Researcher: A phenylalanine, next in sequence to a tryptophan, sits at the heart of this site on a DUF551 domain-containing protein from Alphaproteobacteria. The binder is an antibody Fv, numbered sequentially along each chain.

Target: MNVDWISIADKVPDDGTNVLVTTEYAGKRYVTAAHRHGAFWLGSESHEVLLGDVVAWVELPEPWSS

Starting VH and VL: VH: EVQLVESGGGLVQPGRSLKLSCLASGSTFIFDYMKWIRQAPGKGLEWVASISRDGDSTYYADTVKGRFTISRDNARNTLYLQMTSLRSEDTALYYCAAELQRIRGQPRFFWGPGTVVTVSS VL: EIVLTQSPTTMAASPGEKVTLNCLASSSVNFMTWYQQKSGASPKLWIYGTSNLVSGVPNRFSGSGSGTSYSLAISSMEAEDVATYYCLHFDDSQKETFGAGTKLELK

A model of the two together, with the target as the first chain:
Amino acid sequence: MNVDWISIADKVPDDGTNVLVTTEYAGKRYVTAAHRHGAFWLGSESHEVLLGDVVAWVELPEPWSS
Amino acid sequence: EVQLVESGGGLVQPGRSLKLSCLASGSTFIFDYMKWIRQAPGKGLEWVASISRDGDSTYYADTVKGRFTISRDNARNTLYLQMTSLRSEDTALYYCAAELQRIRGQPRFFWGPGTVVTVSS
Amino acid sequence: EIVLTQSPTTMAASPGEKVTLNCLASSSVNFMTWYQQKSGASPKLWIYGTSNLVSGVPNRFSGSGSGTSYSLAISSMEAEDVATYYCLHFDDSQKETFGAGTKLELK
Repeated sequence: MNVDWISIADKVPDDGTNVLVTTEYAGKRYVTAAHRHGAFWLGSESHEVLLGDVVAWVELPEPWSS
Repeated sequence: EVQLVESGGGLVQPGRSLKLSCLASGSTFIFDYMKWIRQAPGKGLEWVASISRDGDSTYYADTVKGRFTISRDNARNTLYLQMTSLRSEDTALYYCAAELQRIRGQPRFFWGPGTVVTVSS
Repeated sequence: EIVLTQSPTTMAASPGEKVTLNCLASSSVNFMTWYQQKSGASPKLWIYGTSNLVSGVPNRFSGSGSGTSYSLAISSMEAEDVATYYCLHFDDSQKETFGAGTKLELK
């Protein structure tokens, strides 16, 4: 099953909405939770400005239940 | 070349209303945050209000909340600030500012030259 | 409700001197933003995310700090660095707060 990543070139999430993002930094890609503040992305856990390029996002999944 | 140009400032009496505009020219971008920031004569910068890309979220400094309304018209590339119940403390140069996320590289930041609002009896 | 206290209020430096401008937050914050404003001009974003220079900012500028204590430094003062520098805080609340500014003058 593939995650349906959305390119930021196509669409951005609403400001302040926590999402998963793919960042590109120093030639590597990472996944983290973040939200937008205008033109900046802030890490949802770190509360710091993300320094790499945010290239794609996807809505946070529902918490696991069972 | 992108330019932001504010208009609508002037001299008004306390208690009156005024609407500021900021036109973005030289681009078809839809900016991310757009903002109003003011500077009283001889004083520092004060953030006034921000509005999200689609206009769905608005944020205000406590000093203006309930009196000022920020809005934007992306089809016209224009930002607005409706000011009501103006006070002498609102006297300032009002700057329009905009932020643009880039797919690669640093975000871009734009400021206008400002429009003067004077609230005086 | 963060208050930013900048010090000194005014500073004079000779060409070539090291300059350090301070910004103290009333409680711990995760990063700091800095603006430069020259007399008669609109402000410019100068440093974001504590230490990241905006494109075009000379490499003699640096930003540092953590917690409540942040600074902007100039390794060697130049005449073009004369300006007022403001620190700015923003966070998840989406509200923004400027410090009162430090006016940097040429001695």

Modeller: Every structure and outcome here is a computed prediction, untested by experiment. That phenylalanine is target F40, where VH and VL meet.

Researcher: I'd welcome your opinion on whether VH Y33R, in CDR-H1, pushes predicted affinity up or down.

Modeller: Up, and this mutant becomes the running best. The tyrosine rests against target D15, H37 and G38. Arginine keeps the H37 and G38 contacts and forms a salt bridge with D15, so pairing that charge probably explains the gain. VH S52 and S57 also pick up hydrogen bonds to target D14.

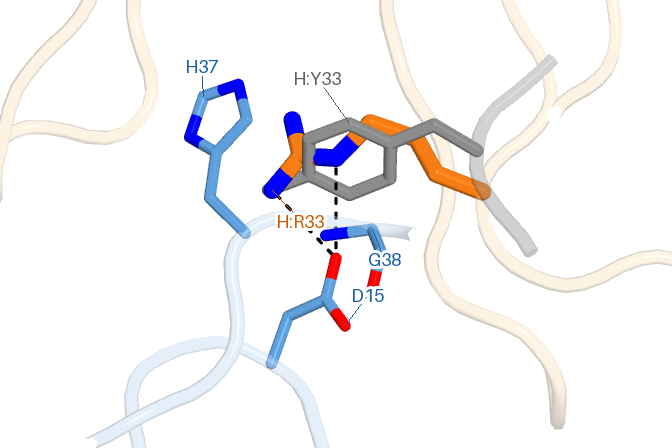
VH Y33R beside target D15, H37 and G38, with the old side chain gray, the new one orange and target residues blue. Each close-up shows one of several predicted models, with close polar atoms joined by dashes; the text goes by what most predictions agree on, which may be fewer bonds.

Researcher: Is VH R33Q, at the same position, likely to harm binding?

Modeller: Yes, it is predicted to be very harmful, so arginine stays. The mutant has no reliable docked arrangement to inspect. Glutamine lacks both arginine's charge and tyrosine's broad ring, which may leave it little hold near target D15.

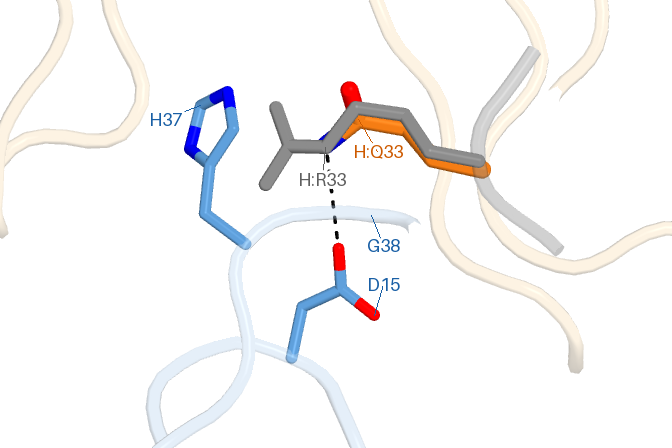
VH R33Q with target D15, H37 and G38.

Researcher: Does VH Y59H, in CDR-H2, make the modelled association less stable?

Modeller: Yes, less stable than for the running best. Tyrosine only grazes target D15, and histidine makes no lasting contact. The hydrogen bonds to target D14 disappear, as does a salt bridge from VH R104 to target D53. The tyrosine may support its surroundings indirectly.

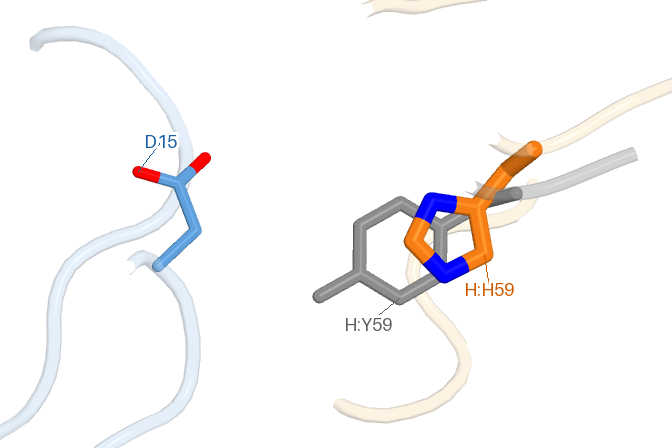
VH Y59H with target D15.

Researcher: Would the binder be expected to bind better or worse after VL N30R, in CDR-L1?

Modeller: Neither, it should be similar, so asparagine stays. Both side chains lie against target H47. Arginine adds a hydrogen bond to the target's S46 backbone, and VH Y59 gains one to the D15 backbone. Exposed hydrogen bonds often just replace bonds to water, which could explain the lack of benefit.

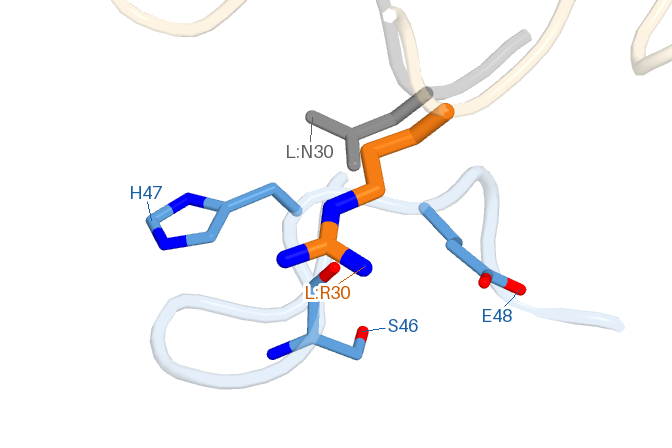
VL N30R with target S46, H47 and E48.

Researcher: Which way does VH I103R, in CDR-H3, push affinity?

Modeller: Neither direction, the prediction suggests, and the running best stands. Isoleucine sits against target A9, whereas arginine brushes S7, I8, A9 and D53 without forming a salt bridge. The small hydrophobic contact seems dispensable.

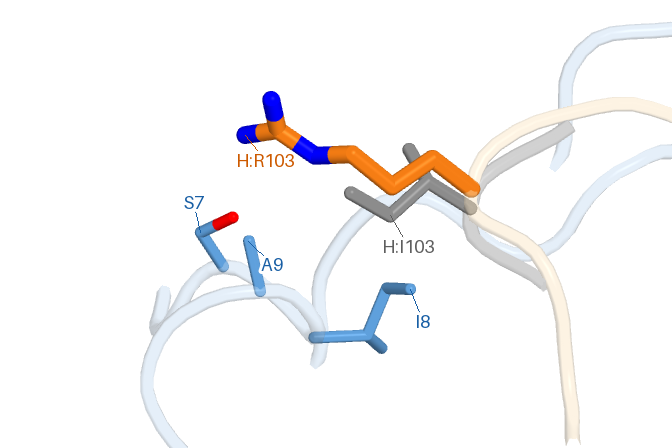
VH I103R with target S7, I8 and A9.

Researcher: Is VH R53K, in CDR-H2, likely to be harmful?

Modeller: No, it is predicted to be neutral, and it isn't kept. Either side chain only skims target V12, and the charge is unchanged. The bridge from VH R104 to target D53 drops out, apparently at little cost.

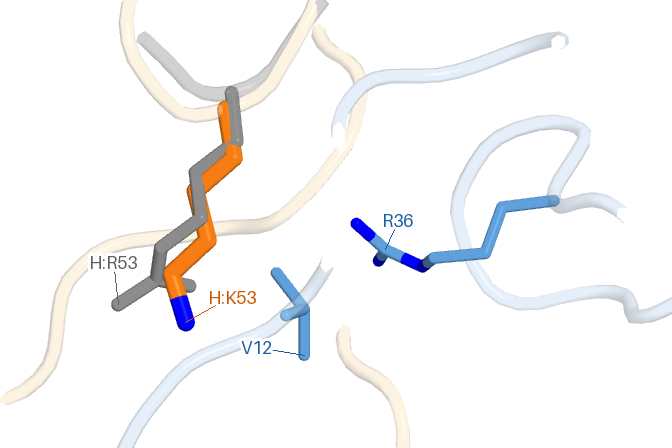
VH R53K with target V12 and R36.

Researcher: Does VH E99D, in CDR-H3, destabilize the modelled complex?

Modeller: No, the predicted association becomes more stable, making this the running best. Glutamate hydrogen-bonds to the backbone of target A39. Aspartate keeps that bond and also nestles against G38 and A39. Those small residues leave the backbone accessible, and a shorter, less flexible side chain plausibly fits it more closely.

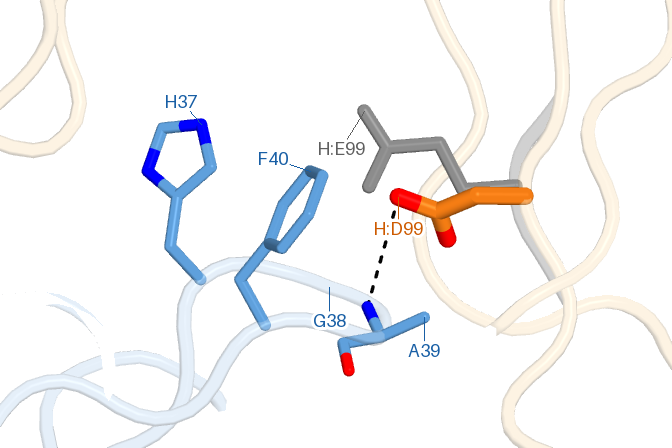
VH E99D with target H37, G38, A39 and F40.

Researcher: Would you expect better or worse binding after VL F90I, in CDR-L3?

Modeller: Far worse by prediction, so phenylalanine stays. Its ring lies against target H37, F40 and L42, while the mutant yields no dependable binding geometry. Isoleucine is hydrophobic too, so I infer that this patch needs the reach or flat face of an aromatic ring.

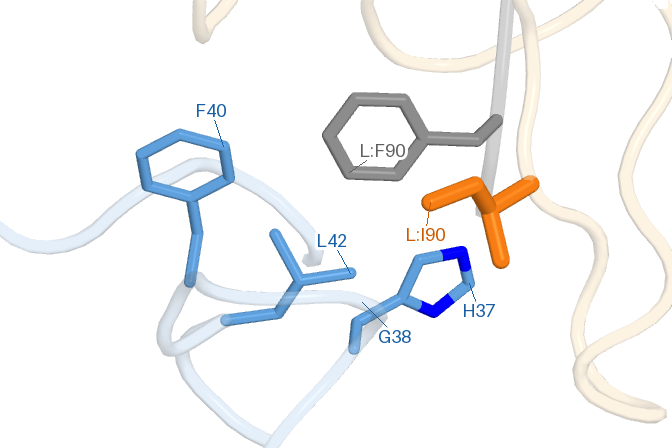
VL F90I with target H37, G38, F40 and L42.

Researcher: What's your view on VL Q94N, also in CDR-L3: affinity up or down?

Modeller: Up, as computed, and it joins VH Y33R and E99D in the running best. Glutamine hydrogen-bonds to target H37 and the R36 backbone, while asparagine hardly reaches H37. VH D32 gains contact with target A39, but VH R33 leaves G38 and the hydrogen bonds to D14 vanish. These contacts don't readily explain the improvement.

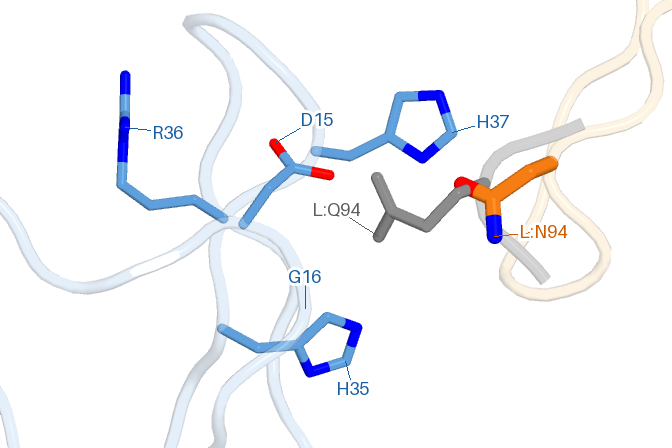
VL Q94N with target D15, G16, H35, R36 and H37.

Researcher: Is VH R104S, in CDR-H3, likely to hurt binding?

Modeller: Yes, severely in the prediction, and it is dropped. Arginine forms salt bridges with target E24 and D53, despite the like charge of R29 nearby. Serine keeps no consistent contact. The backbone hydrogen bond from VH G105 to target D53 goes too, and VH D32 and Q101 lose touch with A39. The long, positive side chain appears to anchor the loop.

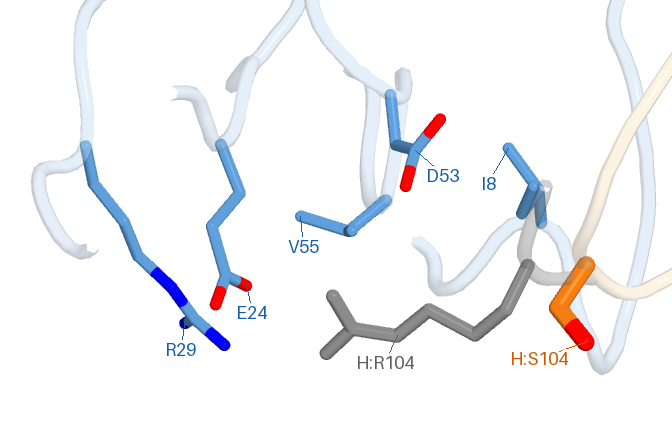
VH R104S with target I8, E24, R29, D53 and V55.

Researcher: Does VL F31G, in CDR-L1, make the modelled association less stable?

Modeller: Yes, it becomes less stable, so the running best is unchanged. The ring covers target L42, E48 and V49, and glycine has no side chain to replace it. VL F90 picks up contact with L42, but that apparently can't offset the lost hydrophobic cover.

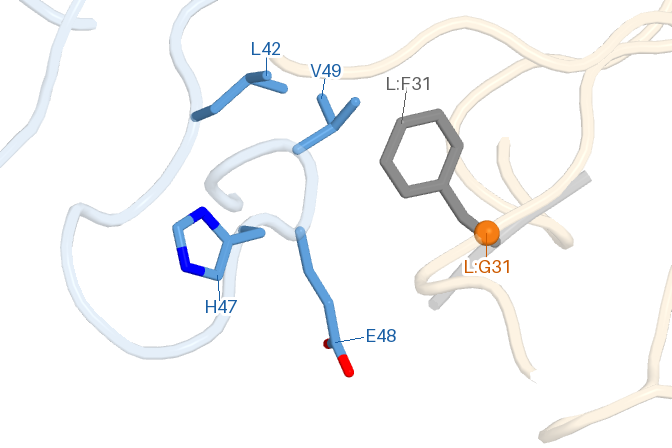
VL F31G with target L42, H47, E48 and V49.

Researcher: Should binding be better or worse after VH R33S, in CDR-H1?

Modeller: Much worse, the prediction says, so arginine remains. Serine gives up the salt bridge to target D15 and the contact with H37, and only grazes G38. VH D56 also ends up near the like charge of target D14. Together with the tyrosine and glutamine results, this suggests the position favors both size and positive charge.

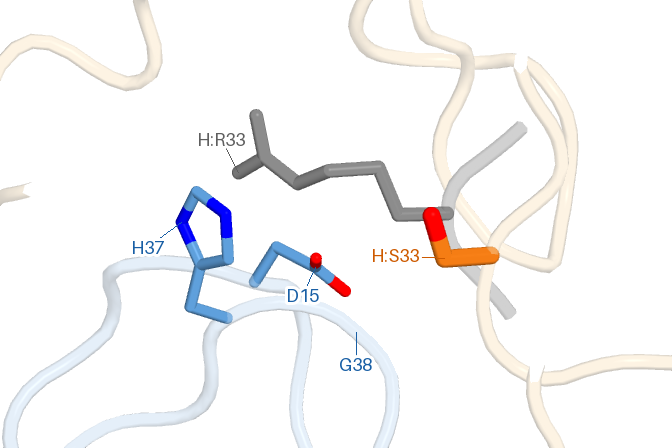
VH R33S with target D15, H37 and G38.

Researcher: Does VH I103L, in CDR-H3, move affinity up or down?

Modeller: Neither way, by prediction, and isoleucine stays. Leucine keeps the contact with target A9 and extends it to I8. Since arginine fares about the same, this looks like a tolerant edge of the interface.

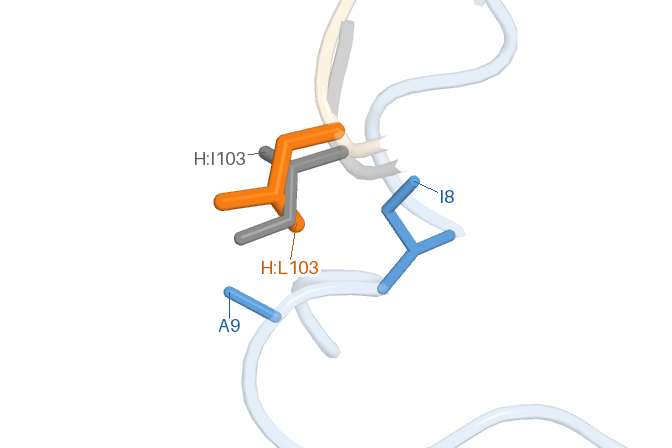
VH I103L with target I8 and A9.

Researcher: Is VL N30D, in CDR-L1, likely to harm binding?

Modeller: Yes, the predicted harm is large, so it isn't carried forward. Aspartate lies against target H47 just as asparagine does, and the distant bridge from VH R104 to target D53 is lost. That bridge also disappears in the neutral VH R53K mutant, so the contacts explain little. Repulsion from nearby target E48 is possible, and fits the tolerance of asparagine and arginine here.

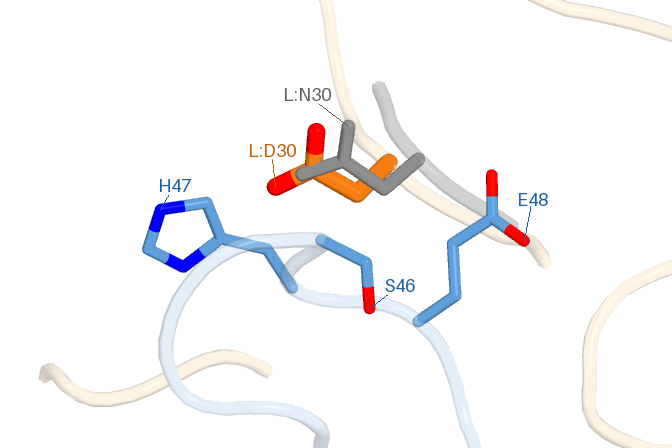
VL N30D with target S46, H47 and E48.

Researcher: Does VH D32G, in CDR-H1, leave the modelled complex less stable?

Modeller: Yes, far less stable, and aspartate stays. It forms a salt bridge with target R36 and rests on G38 and A39, whereas the mutant has no trustworthy placement on the target. Glycine removes the charge and packing and may loosen the loop, and these effects can't be separated here.

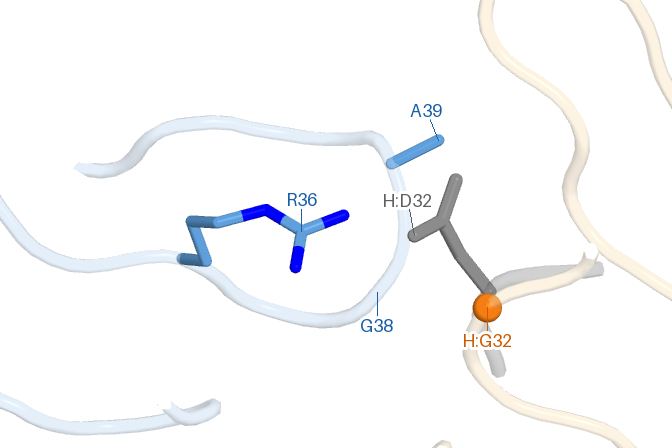
VH D32G, laid onto the earlier design's pose, with target R36, G38 and A39.

Researcher: Which design comes out best overall?

Modeller: The one carrying VH Y33R, VH E99D and VL Q94N. It is predicted to bind far better than the start, with moderate confidence in its interface.

Final VH and VL: VH: EVQLVESGGGLVQPGRSLKLSCLASGSTFIFDRMKWIRQAPGKGLEWVASISRDGDSTYYADTVKGRFTISRDNARNTLYLQMTSLRSEDTALYYCAADLQRIRGQPRFFWGPGTVVTVSS VL: EIVLTQSPTTMAASPGEKVTLNCLASSSVNFMTWYQQKSGASPKLWIYGTSNLVSGVPNRFSGSGSGTSYSLAISSMEAEDVATYYCLHFDDSNKETFGAGTKLELK

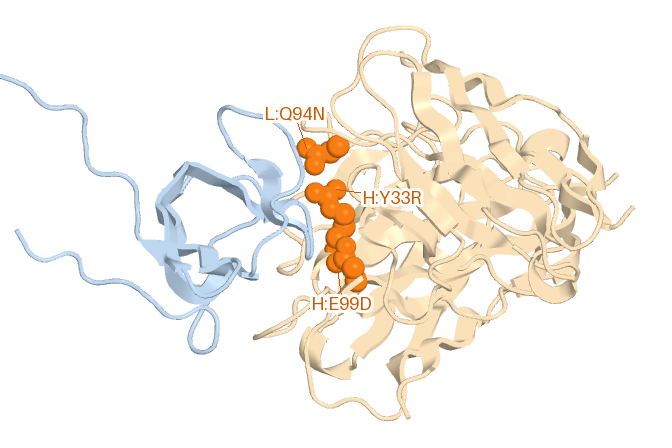
The whole final complex, with the target pale blue, the binder pale orange and side chains that differ from the start as orange spheres.

Researcher: What does this target want from a binder?

Modeller: The predictions favor matched charges around an aromatic core. That means arginine at VH 33 for target D15, aspartate at VH 32 for target R36, and arginine at VH 104 for target E24 and D53. They favor rings at VL 90, against target H37 and F40, and at VL 31, over target L42 and V49.

They also prefer the shorter aspartate at VH 99, against target G38 and A39, and asparagine over glutamine at VL 94. VH 103 tolerates the substitutions tried, and VH 53 accepts lysine. The changes they disfavor are shrinking or neutralizing the charged anchors, removing the rings, putting histidine at VH 59, and placing a negative charge at VL 30.